Engineer: The target is the phosphohistidine phosphatase SixA from Paludisphaera, and the site is chemically mixed. One helix offers acidic side chains beside a tryptophan and a leucine, a second offers greasy leucines, and the loops around them carry both acids and arginines. A binder has to answer charge with charge and still bury something oily. The binder here is a nanobody, and both chains are numbered sequentially from the first residue shown.

Target sequence: MWELYIVRHGIAVDRGTPGIPDDERPLTPRGEKRMREVAAGLAALELPVDRIASSPLPRARRTAEILAHGLRMAADVEIAAVLRAESTARDVAEWLGLQPEAPLMIVGHNPTLDELLSLLLLDDPRALRFEFKKGGVACLRRPSSDGERHVLEWLAPPKLLRRLGDD

Starting nanobody: QVQLVESGGGLVQAGGSLRLSCAASGYTSSIYRMGWFRQAPGKEREGVAAMRLDDGRTLYADSVKGRFTISRDKGKNTVYLQMDSLKPEDTATYYCAASSSSKAVVRFRQWGQGTQVTVSS

Here is the predicted structure of the unmutated complex.
Amino acid sequence: MWELYIVRHGIAVDRGTPGIPDDERPLTPRGEKRMREVAAGLAALELPVDRIASSPLPRARRTAEILAHGLRMAADVEIAAVLRAESTARDVAEWLGLQPEAPLMIVGHNPTLDELLSLLLLDDPRALRFEFKKGGVACLRRPSSDGERHVLEWLAPPKLLRRLGDD
Amino acid sequence: QVQLVESGGGLVQAGGSLRLSCAASGYTSSIYRMGWFRQAPGKEREGVAAMRLDDGRTLYADSVKGRFTISRDKGKNTVYLQMDSLKPEDTATYYCAASSSSKAVVRFRQWGQGTQVTVSS
Repeated sequence: MWELYIVRHGIAVDRGTPGIPDDERPLTPRGEKRMREVAAGLAALELPVDRIASSPLPRARRTAEILAHGLRMAADVEIAAVLRAESTARDVAEWLGLQPEAPLMIVGHNPTLDELLSLLLLDDPRALRFEFKKGGVACLRRPSSDGERHVLEWLAPPKLLRRLGDD
Repeated sequence: QVQLVESGGGLVQAGGSLRLSCAASGYTSSIYRMGWFRQAPGKEREGVAAMRLDDGRTLYADSVKGRFTISRDKGKNTVYLQMDSLKPEDTATYYCAASSSSKAVVRFRQWGQGTQVTVSS
């Protein structure tokens, strides 16, 4: 039985910003600050995860680096090409099937992550009416022994996580 | 009931190549997907490559992409793993696995006994 954490990358520079190709858009300074606050909230939950994989795109990679640091992960962020914005939820689900049966955090993009959540829970990428916010996190648990679907443990918007980290 | 038998493991120098084979027997009409997993000592088993038997679509772990190739004999339930440009980090027991599920969420329930691959520096 393994936890899967699904994270949508943080707030990035707007699409169409002069001099910045779409696939090179970085997090904004606010996006970085808010992502550090999300990481602090997640740290308060004492998550049993020490491995994180990210889309190669800068906004996702930087999100993953912030999370790995705030959660005190020993391992470096892994880059998984399948987590790119262009990938389908089916591609990501198939890739998940190759991963070690151990807790994993992934950082990616919408609409793929919305569709992935629906696919993992309901076997249909368009069954669930849900939209990840940037910096939002879902926690799922995968049964280890059969073909049962993932179980949704919790789903938190970034604001909830940022407040959880406030002390 | 499905049986999976791996072969082709061995000792090879870094930069070398090996080809693993996996023959499926028994109730093979139920097999939708076959794949290769590996486990190094002290590490958890991880997926290396997989193939859908209906359309031949493949998937690779990022660590082996461009170096390893999964393939099959047409009309047979035998898959191969061609491993090129081998590194010491590829040293592991390699397992063949099969799934009867056509769903995107893949669970492999049938496993071979494994074949050892050792890559010396």

Which parts of the nanobody meet which parts of the target?

Analyst: First, a caution: everything said here about structure or outcome is a model's prediction, and none of it has been measured. In the predicted starting complex, the nanobody's Arg33 in CDR1 forms a salt bridge with the target's Glu94, and Arg57 in CDR2 forms one with Asp91. Leu59, also in CDR2, rests against Glu94, Trp95 and Leu98. In CDR3, Lys103 pairs with Asp123, Ala104 lies against Arg90 and Leu119, Val105 meets Leu120, and Arg107 and Arg109 both lean on Asp146. That is the working design until a variant beats it.

Engineer: Start with Leu59, then. What about L59W, which puts a large aromatic ring where the leucine was?

Analyst: Leu59 sits at the edge of CDR2 and touches three target residues: Glu94, Trp95 and Leu98. With tryptophan there, computed binding goes down, so the working design keeps its leucine. The new side chain holds on to Glu94 but loses Trp95 and Leu98. CDR3 picks up a few contacts in the model, including one between Arg107 and the backbone of Pro143, yet they don't make up the difference. Tryptophan is probably too bulky to settle where leucine did.

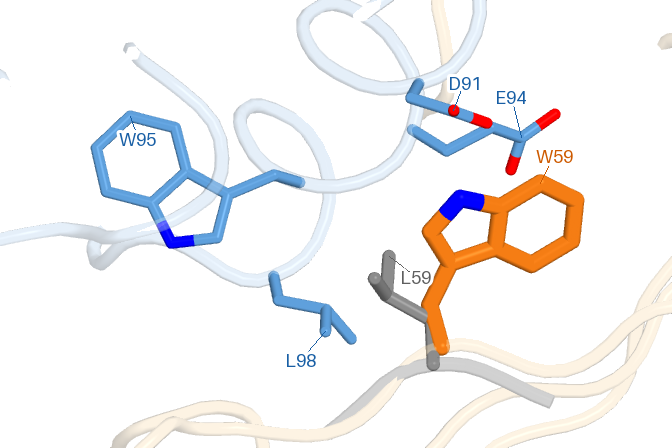
Close-up of L59W, with the old side chain in gray, the new one in orange and the target's Asp91, Glu94, Trp95 and Leu98 in blue. Throughout, dashed lines are the polar contacts of just the one model drawn; the text goes by what most predictions agree on, which may be fewer bonds.

Engineer: Now the far end of CDR3. What does R107H do?

Analyst: Arg107 lies against the target's Asp146 in the working design, without a modelled salt bridge. The mutation trades a long, charged side chain for a shorter ring that is only partly charged at neutral pH. Computed binding is essentially unchanged, and arginine stays. His107 still reaches Asp146 and also touches Pro143. Since the arginine wasn't forming a salt bridge here, there was perhaps little charge pairing to lose.

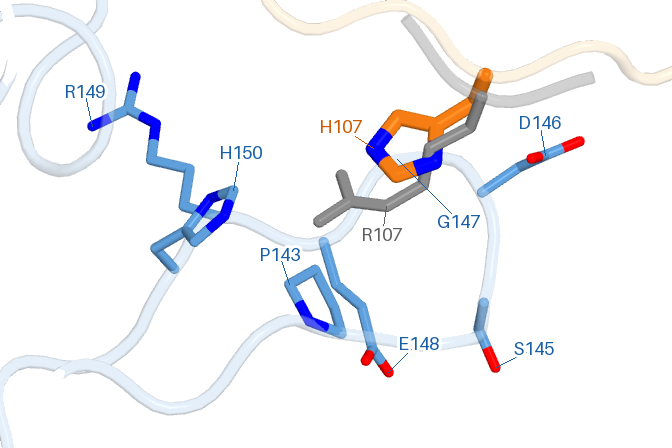
Close-up of R107H, with the target's Pro143, Ser145, Asp146, Gly147, Glu148, Arg149 and His150.

Engineer: Back to position 59, in the other direction: L59T, smaller and more polar.

Analyst: The residue being replaced is the same leucine, set against Glu94, Trp95 and Leu98. This time computed binding goes up, and Thr59 joins the working design. Threonine keeps all three neighbors despite its smaller size. A plausible reading is that a compact side chain with some polarity suits a spot shared by an acid and two hydrophobic residues.

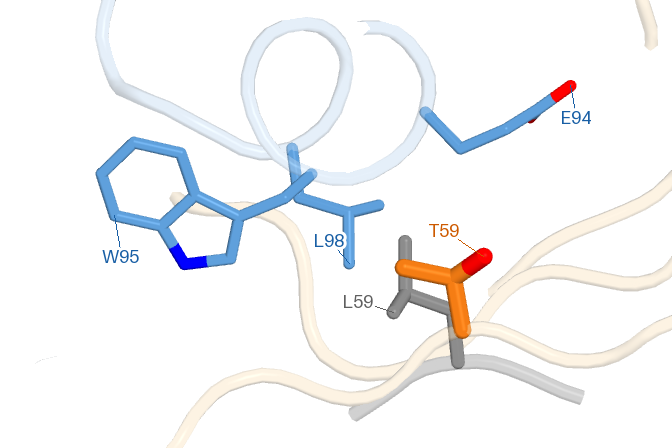
Close-up of L59T, with the target's Glu94, Trp95 and Leu98.

Engineer: The next variant changes two CDR2 arginines together, R52N/R57T. What were they doing?

Analyst: Both were pairing with acids on the target's helix. Arg52 forms a salt bridge with Glu94, though it also sits near the target's Arg90, a like charge. Arg57 forms a salt bridge with Asp91. With both replaced by neutral residues, computed binding goes down, and the working design keeps its arginines. Asn52 has only a slight brush with Glu94, and Thr57 has no lasting contact with the target. The likely cause is the loss of positive charge facing two acids, but the variant can't say how much each position contributes.

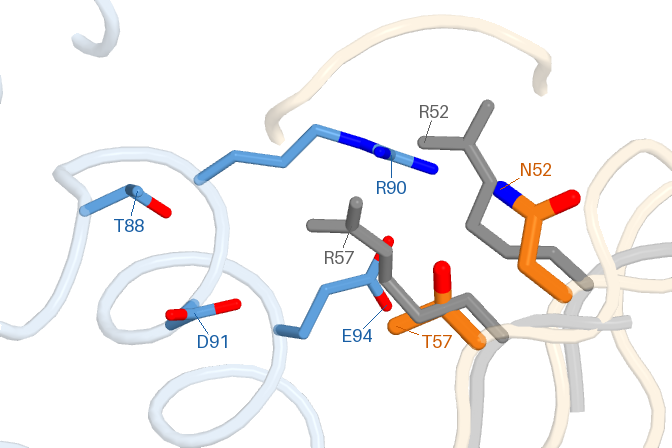
Close-up of R52N/R57T, with the target's Thr88, Arg90, Asp91 and Glu94.

Engineer: What about V106P, a proline in the middle of CDR3?

Analyst: Val106 nestles against the target's Glu94 and Gly97. Swapping in proline sends computed binding up by a large margin, and Pro106 is carried forward. It keeps both neighbors, and its backbone gains a hydrogen bond to Arg142. Farther along the loop, Arg107 and Arg109 now both form salt bridges with Asp146, while Val105 loses its contact with Leu120. Proline restricts the backbone, so it may help hold the loop in a shape that favors those contacts. That is an inference, not something the contacts prove.

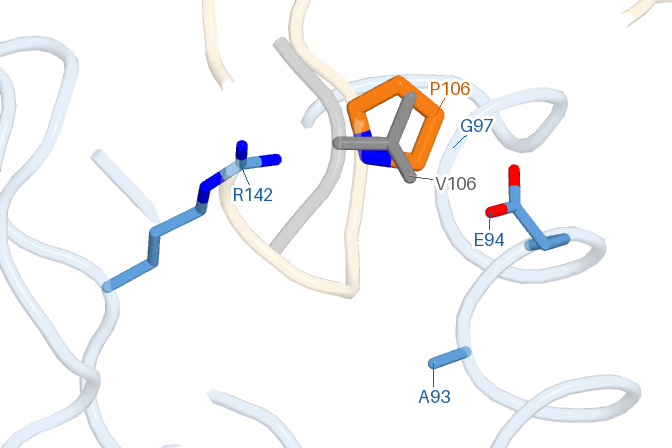
Close-up of V106P, with the target's Ala93, Glu94, Gly97 and Arg142.

Engineer: If positive charge matters in CDR2, does its form matter? Try R57K.

Analyst: Arg57 holds its salt bridge with the target's Asp91. Replacing it with lysine leaves computed binding about where it was, so arginine remains. Lys57 makes the same salt bridge, which suggests that either positive side chain can serve here.

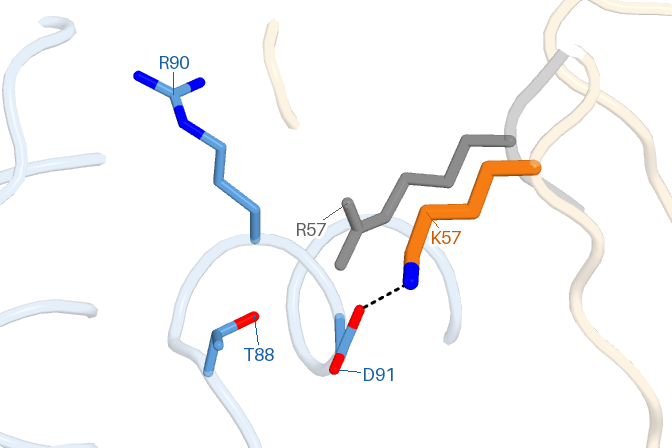
Close-up of R57K, with the target's Thr88, Arg90 and Asp91.

Engineer: And the same exchange at the end of CDR3, R109K?

Analyst: Arg109 does two things: it forms a salt bridge with the target's Asp146, and its side chain hydrogen-bonds to the backbone of Ser144. With lysine, computed binding holds steady, and the working design stays as it is. Lys109 keeps the salt bridge but gives up the Ser144 bond, and the backbone bond from Pro106 to Arg142 disappears too. The retained charge pairing probably accounts for most of what this position offers.

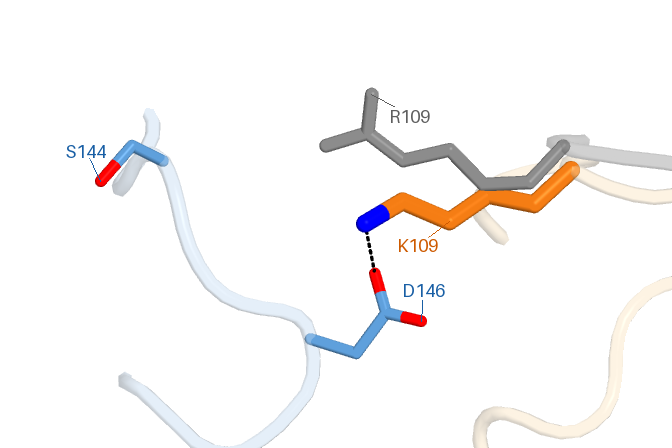
Close-up of R109K, with the target's Ser144 and Asp146.

Engineer: Next is a pair, Y32N/R107K. One is in CDR1, the other in CDR3.

Analyst: Tyr32 has no lasting contact with the target. Arg107 is busy: it forms salt bridges with Glu101 and Asp146, hydrogen-bonds to the backbones of Pro143 and Ser144, and lies against Arg142, which carries the same charge. Together the two mutations push computed binding up, and both enter the working design. Asn32 is as detached from the target as the tyrosine was. Lys107 keeps the Glu101 salt bridge and the bond to Pro143's backbone, but lets go of Asp146 and is no longer crowded against Arg142. Less repulsion from that arginine may help. Even so, the pair was changed together, so neither mutation can claim the gain. Pro106's backbone bond to Arg142 is also gone, evidently without spoiling the result.

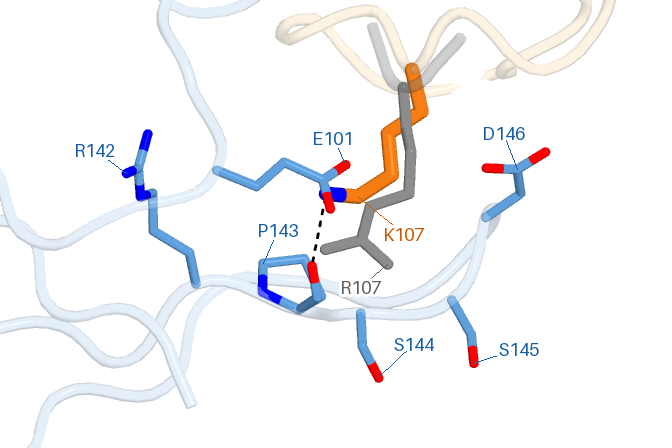
Close-up of R107K from the Y32N/R107K variant, with the target's Glu101, Arg142, Pro143, Ser144, Ser145 and Asp146.

Engineer: With the background changed, does R57K deserve a second look?

Analyst: The starting point is familiar, with Arg57 in a salt bridge with Asp91. Computed binding again shows no real change, and arginine stays. Lys57 reproduces the salt bridge, while the nanobody's Arg33 gains some extra contact with Glu94. Two backgrounds now give the same answer, in keeping with the idea that positive charge is what position 57 supplies.

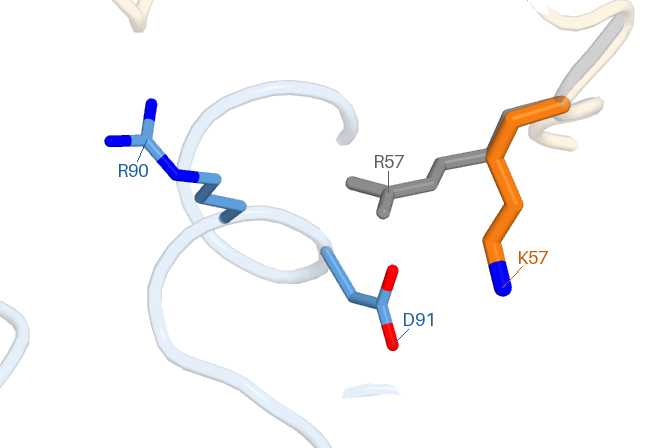
Close-up of R57K in the updated working design, with the target's Arg90 and Asp91.

Engineer: Ser102 hasn't come up yet. What happens with S102I?

Analyst: Ser102, near the start of CDR3, only grazes the target's Gly147. Exchanging it for a larger, oily isoleucine makes no clear difference to computed binding, so serine is retained. Ile102 finds no lasting partner on the target. With so little contact before or after, a flat result is unsurprising.

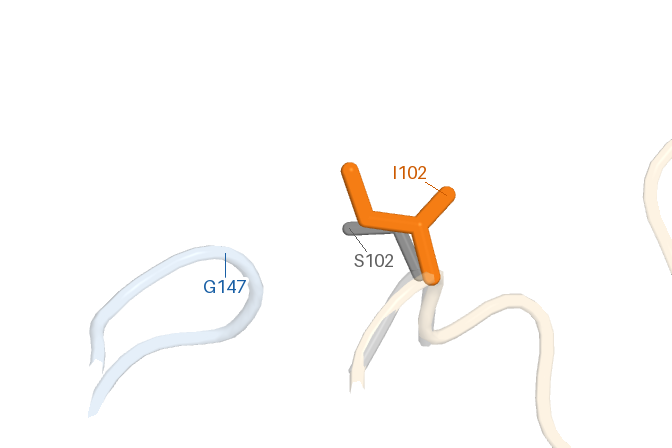
Close-up of S102I, with the target's Gly147.

Engineer: Two neighbors next, A104Y/V105M. Both gain size.

Analyst: Ala104 sits against the target's Leu119, and Val105 fits among Ala93, Leu96 and His150. With both enlarged, computed binding goes down steeply, and the working design keeps alanine and valine. The local picture looks richer, if anything: Tyr104 touches Arg90, Leu119, Asp123 and Pro125, and Met105 keeps all of valine's neighbors. The losses are elsewhere. Lys103 gives up its salt bridge with Asp123 and its contact with Gly147, Asp62 loses its hydrogen bond to Ala81's backbone, and Arg33 ends up near the like-charged Arg90. The added bulk may displace better contacts nearby, but the variant doesn't show which mutation is responsible.

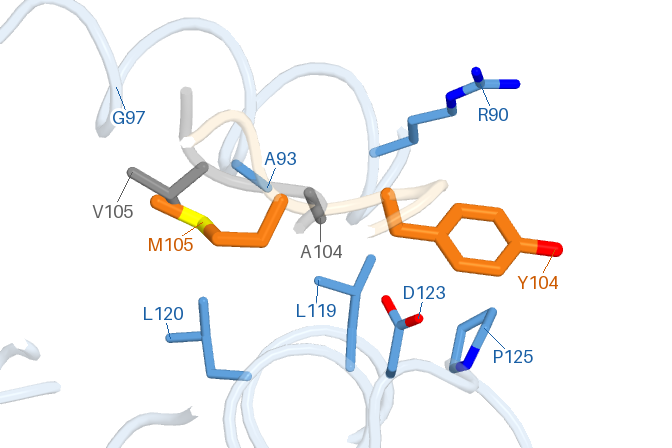
Close-up of A104Y/V105M, with the target's Arg90, Ala93, Gly97, Leu119, Leu120, Asp123 and Pro125.

Engineer: What about P106Y/F108V, which moves the aromatic ring from 108 to 106?

Analyst: Pro106 touches Glu94 and Gly97, while Phe108 makes only marginal contact with Gly97. Computed binding drops heavily, and neither mutation is kept. Tyr106 retains Gly97 but not Glu94, and Val108 has no lasting contact at all. Around them, Lys103 loses Glu148, Val105 loses Leu96, and Asp62 loses its bond to Ala81's backbone. A large ring at 106 may fit poorly, though this pair alone can't separate that from the change at 108.

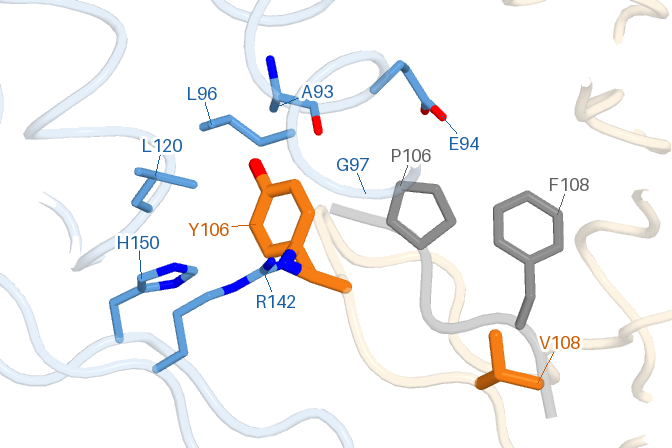
Close-up of P106Y/F108V, with the target's Ala93, Glu94, Leu96, Gly97, Leu120, Arg142 and His150.

Engineer: Then take position 106 by itself, with P106F.

Analyst: The proline is again the one beside Glu94 and Gly97, and Phe108 is left alone. Computed binding falls just as markedly, so proline stays. Phe106 still touches both of those residues, and Val105 even gains Leu120 and Pro143. Lys103, however, loses its contacts with Gly147 and Glu148. Here the loss belongs to position 106 alone. Size is a likely culprit, since phenylalanine is much larger than proline, but the contacts at 106 itself don't reveal the problem.

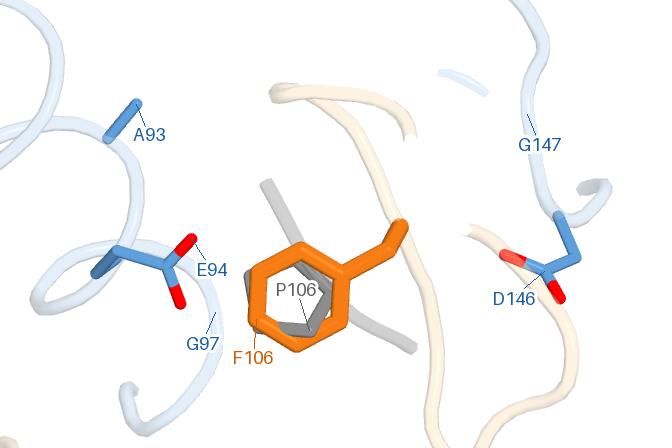
Close-up of P106F, with the target's Ala93, Glu94, Gly97, Asp146 and Gly147.

Engineer: Ser102 once more, this time with a negative charge: S102D.

Analyst: Serine's only link to the target is that faint touch on Gly147. Aspartate leaves computed binding roughly level, and the working design doesn't change. Asp102 makes similarly faint contact with Gly147 and Asp146. The position seems to sit too far out of the interface for its side chain to matter much.

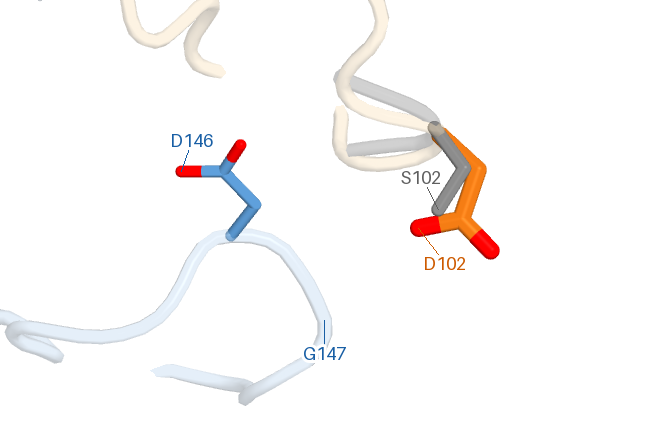
Close-up of S102D, with the target's Asp146 and Gly147.

Engineer: And A104H, which tests position 104 without touching Val105?

Analyst: Ala104 has one modelled neighbor, the target's Leu119. With histidine in its place, computed binding goes down, and alanine is kept. His104 still rests against Leu119, so the contacts don't explain the drop. A larger, more polar side chain may simply suit this leucine-lined spot less well.

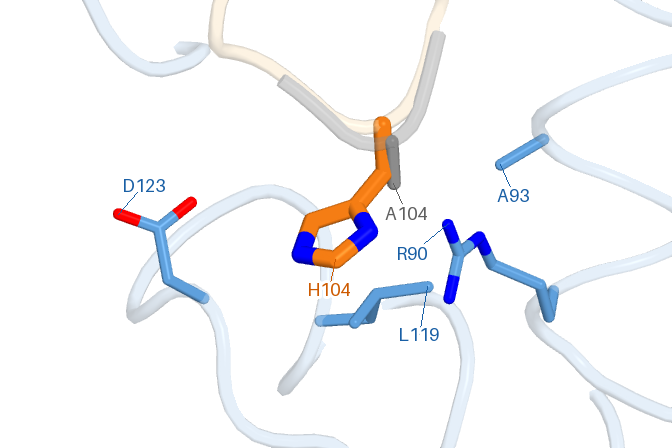
Close-up of A104H, with the target's Arg90, Ala93, Leu119 and Asp123.

Engineer: That was the last variant. Where does the working design end up?

Analyst: The best design overall is the one that came out of Y32N/R107K. It differs from the start by Y32N, L59T, V106P and R107K, and its computed binding is far above the starting nanobody's. The predicted interface is a confident one, though whether the protein really binds is unknown.

Final nanobody: QVQLVESGGGLVQAGGSLRLSCAASGYTSSINRMGWFRQAPGKEREGVAAMRLDDGRTTYADSVKGRFTISRDKGKNTVYLQMDSLKPEDTATYYCAASSSSKAVPKFRQWGQGTQVTVSS

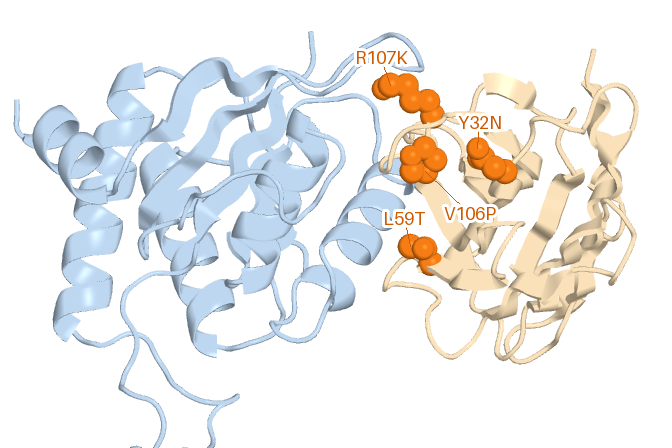
The whole final complex, with the target in pale blue, the nanobody in pale orange and the side chains that differ from the start as orange spheres.

Engineer: So what does this target want from a binder?

Analyst: The predictions favor positive charge facing the acidic helix. Arg33 and Arg52 both pair with Glu94, and Arg57 pairs with Asp91. Lysine does as well as arginine at 57, while neutralizing 52 and 57 together is costly, in shares that remain unknown. Arg33 itself was never varied.

Beside that cluster, position 59 favors a small side chain: threonine beats leucine, and tryptophan does worse than leucine. At the center of CDR3, proline at 106 is the clearest single preference. It far outperforms valine, and phenylalanine in its place is heavily penalized.

Next to it, 104 favors small alanine against Leu119. Histidine alone does worse there, and tyrosine fails in company with V105M, so methionine at 105 remains unjudged on its own.

At the loop's far end, positive charge suits 109, where arginine and lysine are equivalent beside Asp146. At 107 the preference is looser: histidine matched arginine in the early background, and lysine, which pairs with Glu101, arrived in a winning pair with Y32N. Position 102 tolerates whatever was tried.

What the predictions advise against is stripping the positive charge from CDR2, or forcing bulk into 59, 104 or 106. Extra contacts at a mutated residue are no guarantee either: Tyr104 gained several, and its variant still fell far behind.